# Nanobody substitutions against a CopY family transcriptional regulator

The target was a CopY family transcriptional regulator from Bacillota, possibly a single domain of it.

Target sequence: MKRLPDAEFEIMKAVWKSQPPVSTNEIIAMLDSDKHWKPQTVLTLLVRLIERDFLTSEKVGRERTYTPLITEEMYLQSETEQFLGKHYNNSLVGLVNTLYKGGDISDEDIDDLKDWLSKRE

The binder was a nanobody (VHH), numbered sequentially along its chain, as was the target.

Starting sequence: QVQLVESGGGLVQAGGSLRLSCTASGRNFIPAGMAWFRQAPGKERDRVSAINYEGTYIWYHDSVKGRFTISRDNAKNTVYLQMNSLKPEDTAVYYCAALVLDPGGGGEFHKYWGQGTQVTVSS

Co-folded model of the target and the binder:
């Protein structure tokens, strides 16, 4: 499966930052208010995430709660691998160079990377 | 490719117990989420229970809560469903499913199904 559409990813971020199982209302409360989330839209996206097996749900009385089946760490591993493959032909050096040229890598970041590399030998 | 193989099904009297197992095999894979589904004759396939890789996210359908317990052994890539206090309405083919982080798919998630194991609960 390809990476999640942005709206579905925002739902998953809310779920991962909560204490699952979480209710629909709790999810809505955690979502970015700047995006003007409609409750019906949130419910539709939750159904899609269940169909993808990223979430499961339980109805307790009148309330439905949601539990994730994957961690944010595993999702980000998947997305990072797909991004690197698609845009950098699996070149880590290519990605680092882009970040360096963009000014997103500090001298401290470079020193940390050097230290990390030296420990692998 | 990943293969899922279920075992532990059979015939049992009401009130009895069964333990289902499902083992995932393949190359360079992580079974991130695993689940049990069941399908009774003439009905749609329903999710029964689910568990994430770490065992920190666990879910049960209301109809089995308190009677069924899901667990996993990551060293064996195996998920279990302990089914206690079985009822005739639990009769179904039980399917194992896995959401797998698959290196062969370029880091994508892939969904795999087992072939199912029959559970029959007599009254």
């Amino acid at each position: 499966m390809k990476r999640l559409p942005d709206a579905e990813f925002e739902i998953m971020k809310a779920v991962w930052k909560s204490q699952p199982p979480v209710s629909t209302n709790e999810i809505i409360a955690m979502l970015d208010s700047d995006k003007h989330w409609k409750p019906q839209t949130v419910l539709t996206l939750l159904v899609r995430l269940i169909e993808r097996d990223f979430l499961t749900s339980e109805k307790v009385g009148r309330e439905r709660t949601y539990t994730p089946l994957i961690t944010e760490e595993m999702y980000l591993q998947s997305e990072t691998e797909q991004f690197l493959g698609k845009h950098y032909n699996n070149s880590l050096v290519g990605l680092v160079n882009t970040l360096y040229k963009g000014g997103d890598i500090s001298d401290e970041d470079i020193d940390d990377l050097k230290d990390w590399l030296s420990k692998r030998e | 490719q990943v293969q899922l193989v279920e075992s532990g099904g059979g015939l049992v009297q009401a009130g009895g117990s069964l333990r289902l197992s499902c083992t995932a095999s393949g190359r360079n894979f992580i079974p991130a989420g695993m689940a049990w589904f069941r399908q009774a004759p003439g009905k749609e396939r329903d999710r029964v229970s689910a568990i994430n890789y770490e065992g920190t996210y666990i879910w049960y359908h209301d109809s089995v809560k308190g009677r069924f317990t899901i667990s996993r052994d990551n060293a064996k890539n195996t998920v279990y469903l302990q089914m206690n206090s079985l009822k005739p309405e639990d009769t179904a083919v039980y399917y194992c499913a896995a959401l797998v982080l698959d290196p062969g798919g370029g880091g994508e998630f892939h969904k795999y199904w087992g072939q199912g194991t029959q559970v029959t609960v007599s009254s």

The site spanned the target's N-terminus, the region around Asp53 and Phe54, strands carrying Thr56 and Pro68, and a helix running through Met74, Ser78 and Glu81. All structures and outcomes here were model predictions, with no experimental check. Each mutant was compared with the parent sequence, meaning the best design up to that point.

## Tyr57→Leu + Lys111→Gln

Tyr57 in CDR2 rested on target Pro20, Pro68 and Thr71, and Lys111 in CDR3 formed a salt bridge with target Asp53. Set against the parent sequence, the mutant was a far weaker predicted binder, with no reliable placement. Losing the ring, the charge or both may have been responsible.

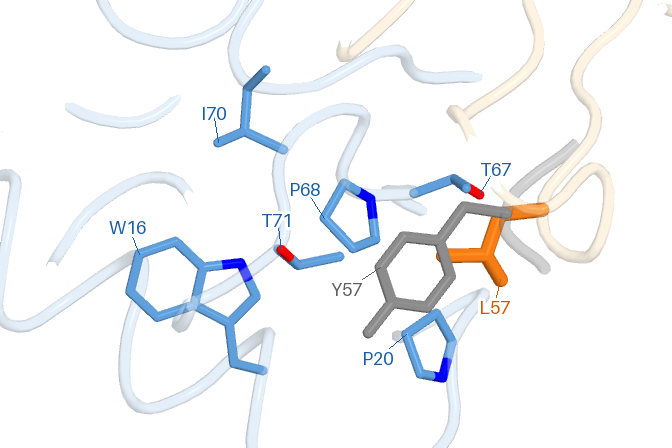
Tyr57→Leu near target Pro20, Pro68 and Thr71, with the old side chain gray, the new one orange and target residues blue. Throughout, dashed lines are the polar contacts of just the one model drawn; the text counts only contacts that most of the models share.

## Ala32→Val + Tyr53→Leu + Gly106→Arg + Phe109→Gln

Ala32 (CDR1) and Tyr53 (CDR2) touched target Met74. In CDR3, Gly106 grazed target Glu81 and Gln82, while Phe109 lay against target Phe54, Ile70, Met74, Tyr75 and Ser78. Once these substitutions were introduced, the predicted interaction weakened sharply, leaving no trustworthy pose. Polar glutamine in a largely hydrophobic patch was a plausible cause, though it was not isolated.

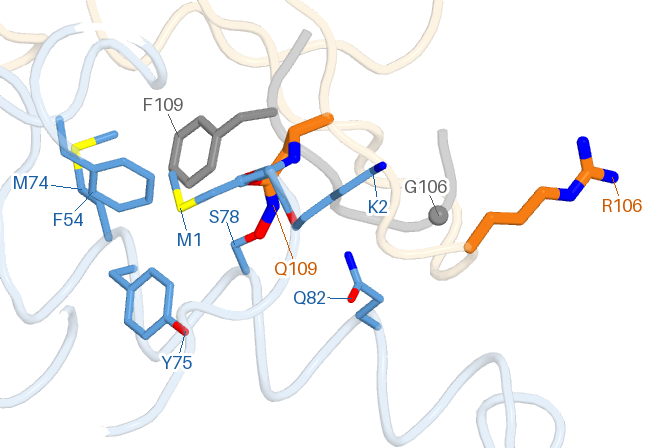
Phe109→Gln and Gly106→Arg near target Phe54, Met74, Tyr75 and Gln82.

## Pro103→Arg + His110→Asp

In CDR3, Pro103 had no steady contact and His110 only brushed target Met1. Swapping in arginine and aspartate left a stronger predicted binder, which became the parent sequence. Arg103 formed a salt bridge with target Glu81, Asp110 stayed marginal, and framework Arg47 gained a hydrogen bond to target Thr56. The new charge pair was the likeliest explanation, although neither substitution was tried alone.

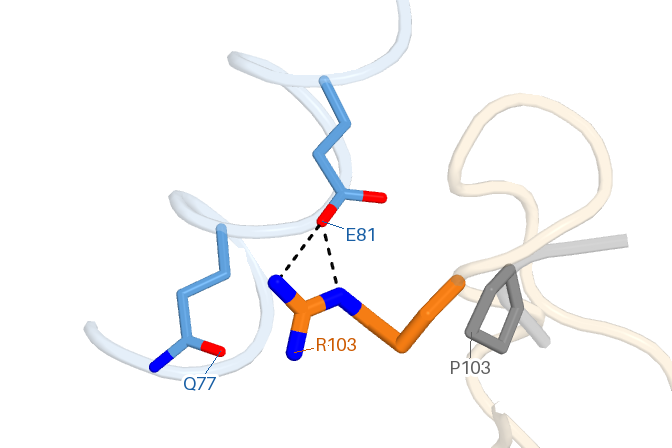
Pro103→Arg beside target Gln77 and Glu81.

## Leu101→Trp + Asp102→Leu

Leu101 in CDR3 touched target Ser78, and Asp102 had no regular partner. This mutant was predicted to bind about as well as the parent sequence, which was kept. Trp101 covered target Met74, Gln77 and Ser78 and hydrogen-bonded to target Glu81, which Leu102 grazed. However, binder Ile30 and Ala32 lost target Met74, and binder Glu108 lost target Gln82, perhaps cancelling the gain.

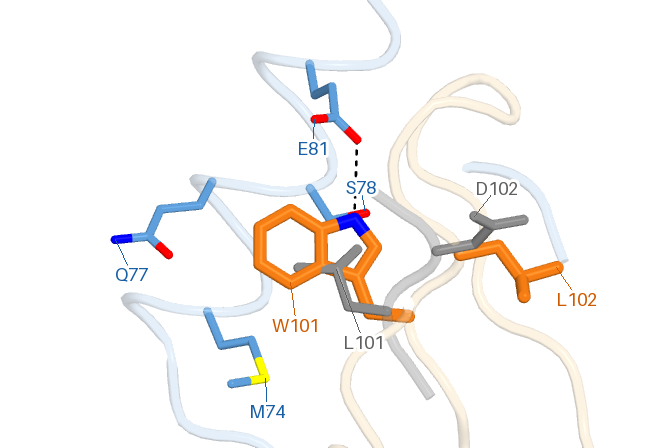
Leu101→Trp and Asp102→Leu with target Met74, Gln77, Ser78 and Glu81.

## Tyr53→Phe + Tyr57→Arg + Gly107→Ala + Asp110→Glu

Tyr53 met target Met74, and Tyr57 met target Pro20, Pro68, Ile70 and Thr71. The Gly107 backbone in CDR3 hydrogen-bonded to target Ser78 and Gln82, while Asp110 skimmed target Met1. With all four replaced, predicted binding fell steeply and the nanobody could not be placed with confidence. Arginine may have suited the proline-lined surface poorly, or alanine may have restricted the loop.

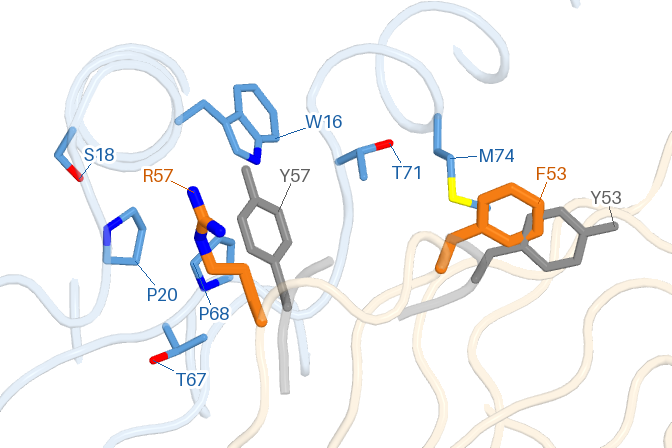
Tyr57→Arg and Tyr53→Phe near target Pro20, Pro68, Thr71 and Met74.

## Glu54→Asp + Tyr57→Trp + Asp102→Tyr + Arg103→Thr

Glu54 in CDR2 hydrogen-bonded to target Thr71, which Tyr57 also touched. Asp102 lacked a partner, and Arg103 paired with target Glu81. Swapping in these four residues gave a much weaker predicted binder with no dependable pose. Threonine could not keep the salt bridge, and the shorter acid or bulkier ring may also have fitted badly.

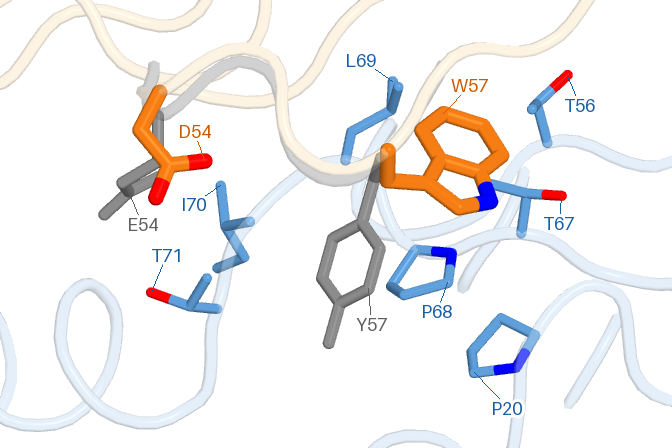
Tyr57→Trp and Glu54→Asp, overlaid on the parent's pose near target Pro20, Pro68 and Thr71.

## Leu101→Tyr + Phe109→Leu

Leu101 contacted target Ser78, and Phe109 occupied the patch around target Phe54 and Tyr75. Relative to the parent sequence, the mutant was a far weaker predicted binder, and its placement was uncertain. Leucine offered less packing surface than phenylalanine, but its effect could not be separated from that of Tyr101.

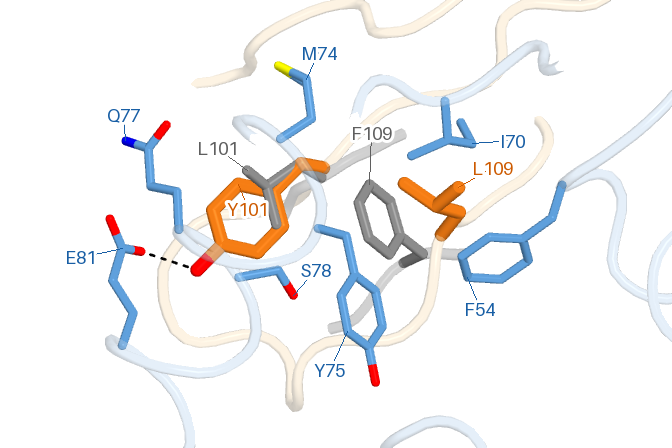
Phe109→Leu and Leu101→Tyr with target Phe54, Met74, Tyr75 and Ser78.

## Leu101→Tyr + Glu108→Ala

Leu101 lay on target Ser78. Glu108 in CDR3 touched target Met1 and Gln82 and hydrogen-bonded to the former's backbone. Once both were replaced, the predicted interaction weakened. Tyr101 reached target Gln77 and hydrogen-bonded to target Glu81, but Ala108 made only glancing contacts.

Binder Gly106 took over from Gly107 in bonding to target Gln82, binder Ile30 left target Met74, and the Arg103 salt bridge disappeared. Those losses probably outweighed the new bonds.

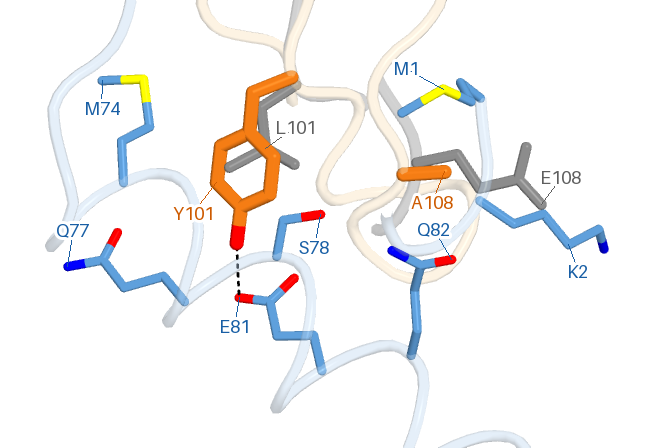
Glu108→Ala and Leu101→Tyr near target Met1, Ser78, Glu81 and Gln82.

## Arg103→Pro + Glu108→Ala + Phe109→Leu + Asp110→His

Arg103 paired with target Glu81, Glu108 bonded to target Met1, Phe109 sat in the hydrophobic patch, and Asp110 made little contact. These substitutions left a much weaker predicted binder without a credible pose. They undid the earlier gain at 103 and 110 and shrank two contacting side chains, so the damage may have been cumulative.

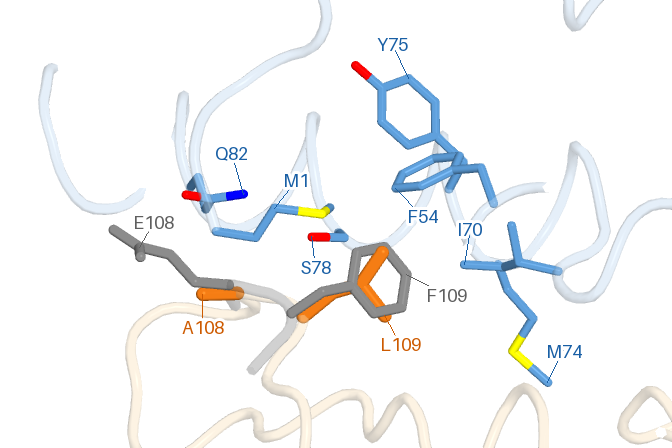
Phe109→Leu and Glu108→Ala near target Met1, Phe54, Tyr75 and Gln82.

## Ile30→Gln + Gly106→Ser + Phe109→Tyr + Lys111→Ser

Ile30 in CDR1 touched target Met74, Gly106 grazed target Glu81 and Gln82, and Phe109 lay in its patch. Lys111 engaged target Asp53 and the backbone of target Glu51. Against the parent sequence, predicted binding was far weaker, with no convincing pose. Serine could not reproduce lysine's charge or reach, and tyrosine's hydroxyl may have been awkward to bury.

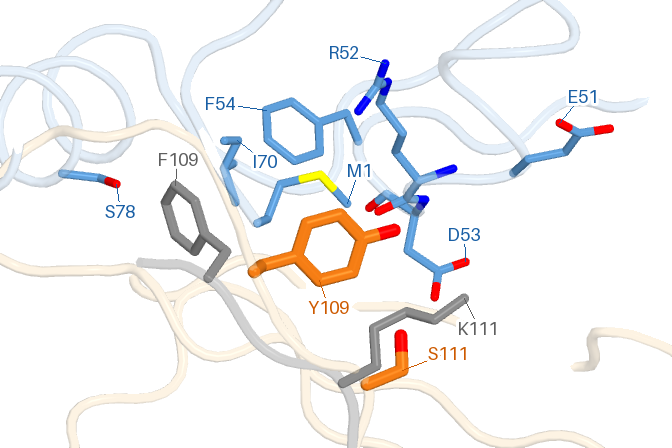
Phe109→Tyr and Lys111→Ser, overlaid on the parent's pose near target Glu51, Asp53, Phe54 and Ile70.

## Ile30→Val + Gly107→Asp

Ile30 leaned on target Met74, and the Gly107 backbone bonded to target Ser78 and Gln82. With valine and aspartate introduced, the predicted interaction weakened greatly and no reliable pose emerged. Aspartate was the likelier culprit, since it added bulk and negative charge near target Glu81, whereas valine was a mild change.

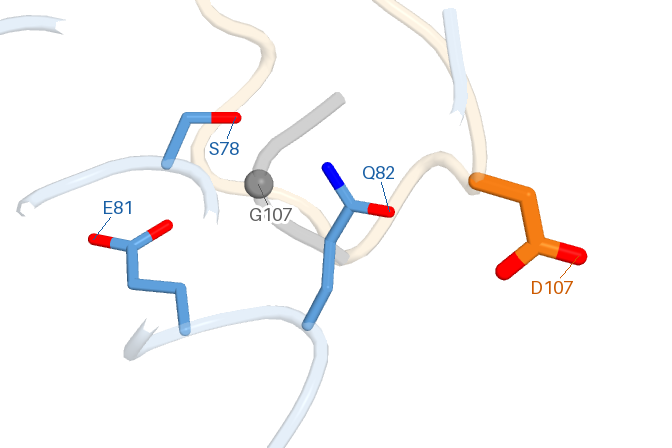
Gly107→Asp, overlaid on the parent's pose beside target Ser78, Glu81 and Gln82.

## Ala35→Met + Asn52→Arg + Leu101→Trp + Asp102→Leu

Ala35 (CDR1) and Asp102 had no steady contacts, Asn52 (CDR2) touched target Leu69, and Leu101 touched target Ser78. Swapping in all four gave a stronger predicted binder, the new parent sequence.

Met35 reached target Asp53 and Leu69. Arg52 lay along target Leu69 and Thr71 and hydrogen-bonded to the backbone of target Pro68. Trp101 again covered the helix and bonded to target Glu81, with Leu102 peripheral. Binder Arg47 shifted from target Thr56 to Ile50, binder Tyr57 gained a hydrogen bond to that threonine, and binder Ala32 left target Met74.

Because the 101/102 pair alone had been neutral in the same parent, the gain probably required Met35, Arg52 or both, whose longer side chains filled space around target Leu69.

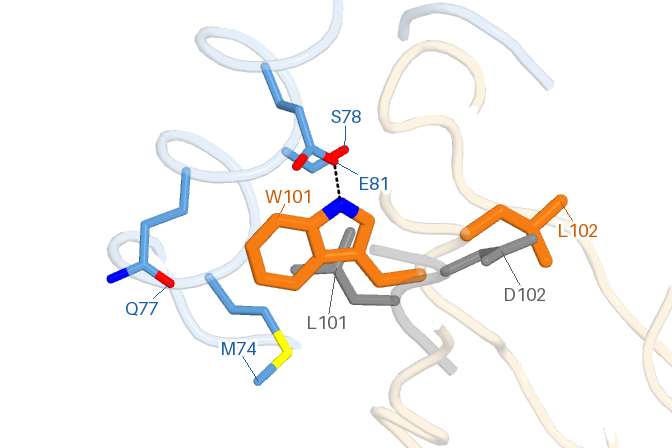
Leu101→Trp and Asp102→Leu against target Met74, Gln77, Ser78 and Glu81.

## Trp101→Tyr + Asp110→His

Trp101 spanned target Met74, Gln77, Ser78 and Glu81, and Asp110 now bonded to the backbone of target Met1. Compared with the parent sequence, the mutant was a far weaker predicted binder. Tyr101 kept the hydrogen bond to target Glu81 but missed target Met74, as did binder Tyr53. His110 only brushed target Met1.

The Arg103 salt bridge vanished, as it had with Tyr101 before, suggesting that tyrosine disturbed this pairing, though it was never introduced alone.

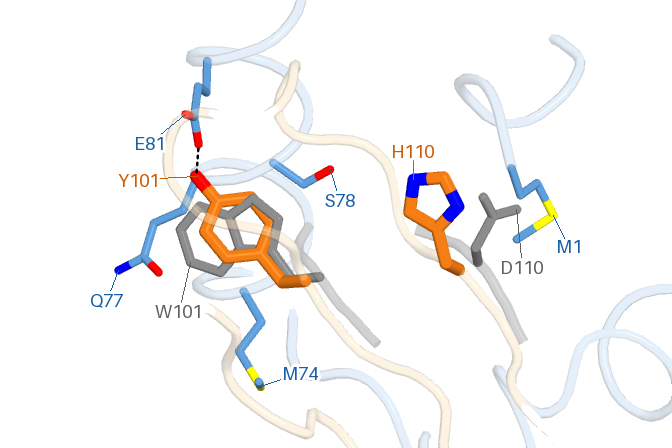
Trp101→Tyr and Asp110→His with target Met1, Met74 and Glu81.

## Thr56→Asn + Glu108→Ser

Binder Thr56 in CDR2 had no lasting contact, and Glu108 rested on target Lys2. Once these substitutions were made, the predicted interaction strengthened, and the mutant became the parent sequence. Asn56 likewise found no partner, while Ser108 touched target Met1. This small shift did not readily explain the gain.

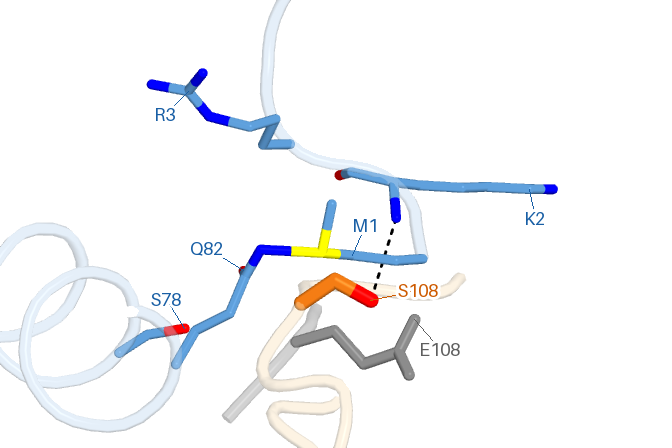
Glu108→Ser beside target Met1, Lys2 and Arg3.

## Ser108→Pro + Asp110→Gln

Ser108 touched target Met1, and Asp110 no longer had a steady contact. Swapping in proline and glutamine left predicted binding about the same, so the parent sequence stayed. Pro108 met target Lys2 and Gln110 grazed target Met1, suggesting a fairly permissive edge of the interface.

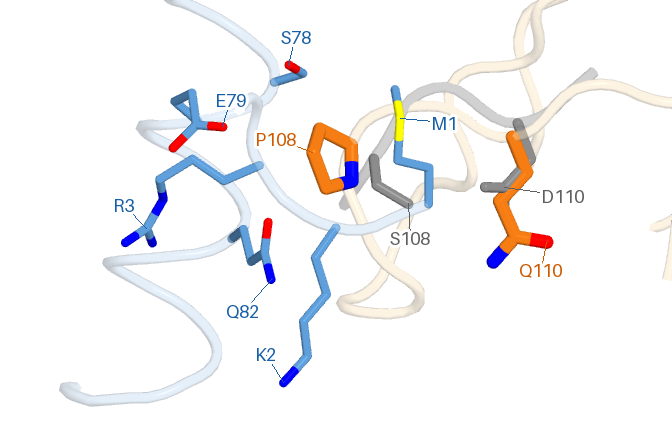
Ser108→Pro and Asp110→Gln near target Met1, Lys2 and Gln82.

## Arg52→Tyr + Tyr57→His + Gly107→Leu + Phe109→Lys

Arg52 engaged target Pro68, Leu69 and Thr71, and Tyr57 engaged target Thr56 and Thr67. Gly107 skimmed target Ser78 and Gln82, while Phe109 remained in its patch. Set against the parent sequence, the mutant was a far weaker predicted binder with no secure placement. Burying lysine's charge was probably costly, but any of the four could have contributed.

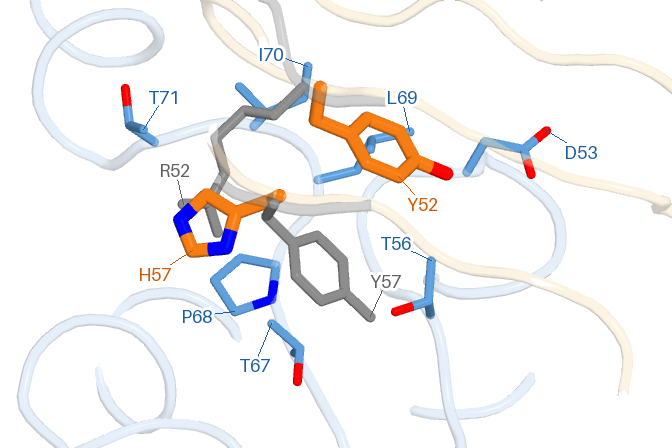
Tyr57→His and Arg52→Tyr, overlaid on the parent's pose near target Thr56, Pro68, Leu69 and Thr71.

## Gly105→Pro + Phe109→Leu

Gly105 in CDR3 had no regular contact, and Phe109 touched target Phe54, Ile70, Met74, Tyr75 and Ser78. With proline and leucine introduced, the predicted interaction was essentially unaltered, and the parent sequence was retained.

Pro105 grazed target Asn90, and Leu109 kept target Phe54, Ile70 and Tyr75. Binder Ala32 and Leu99 picked up target Met74 and Asp53, respectively. Leucine could therefore serve here, so its earlier setbacks may have reflected the accompanying substitutions or a less developed interface.

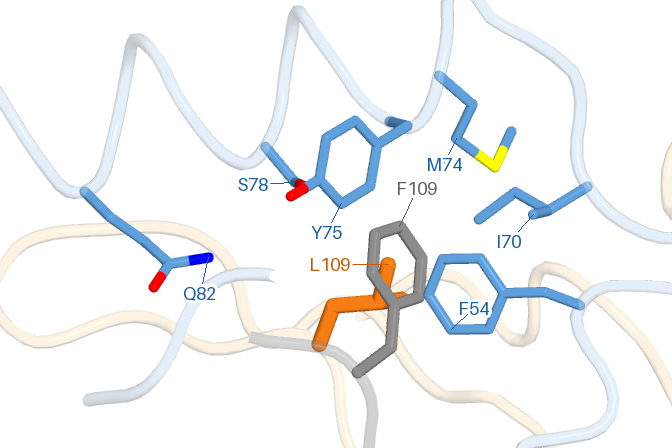
Phe109→Leu among target Phe54, Ile70, Met74 and Tyr75.

## Final design

The best design carried Ala35→Met + Asn52→Arg + Thr56→Asn + Leu101→Trp + Asp102→Leu + Pro103→Arg + Glu108→Ser + His110→Asp. It was predicted to bind far better than the starting nanobody, with moderate confidence in the modelled interface.

Final sequence: QVQLVESGGGLVQAGGSLRLSCTASGRNFIPAGMMWFRQAPGKERDRVSAIRYEGNYIWYHDSVKGRFTISRDNAKNTVYLQMNSLKPEDTAVYYCAALVWLRGGGGSFDKYWGQGTQVTVSS

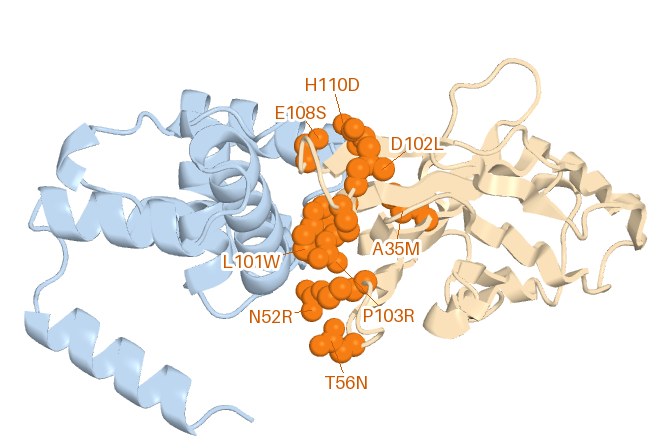
The final complex, with the target pale blue, the binder pale orange and side chains changed from the start as orange spheres.

## What the predictions favored

The predictions favored a hydrophobic side chain at binder position 109 against target Phe54, Ile70 and Tyr75: phenylalanine, or leucine in the final background. They also favored long side chains, Met35 and Arg52, around target Leu69, and tryptophan over tyrosine at 101, where it reached target Met74.

Positive binder residues met the target's acids, with Arg103 at Glu81, Lys65 at Glu58, and Arg47 and Lys111 at Asp53. Binder Trp59 lay on the strand at target Thr56, although it, Arg47 and Lys65 were never varied. Binder positions 108 and 110 allowed some variety.

The changes to avoid were polar or charged residues at 109, tyrosine at 101, and replacement of binder Tyr57, Gly107, Arg103 or Lys111. Every such mutant had weaker predicted binding, but each carried other substitutions too, so no single change was shown to be the cause.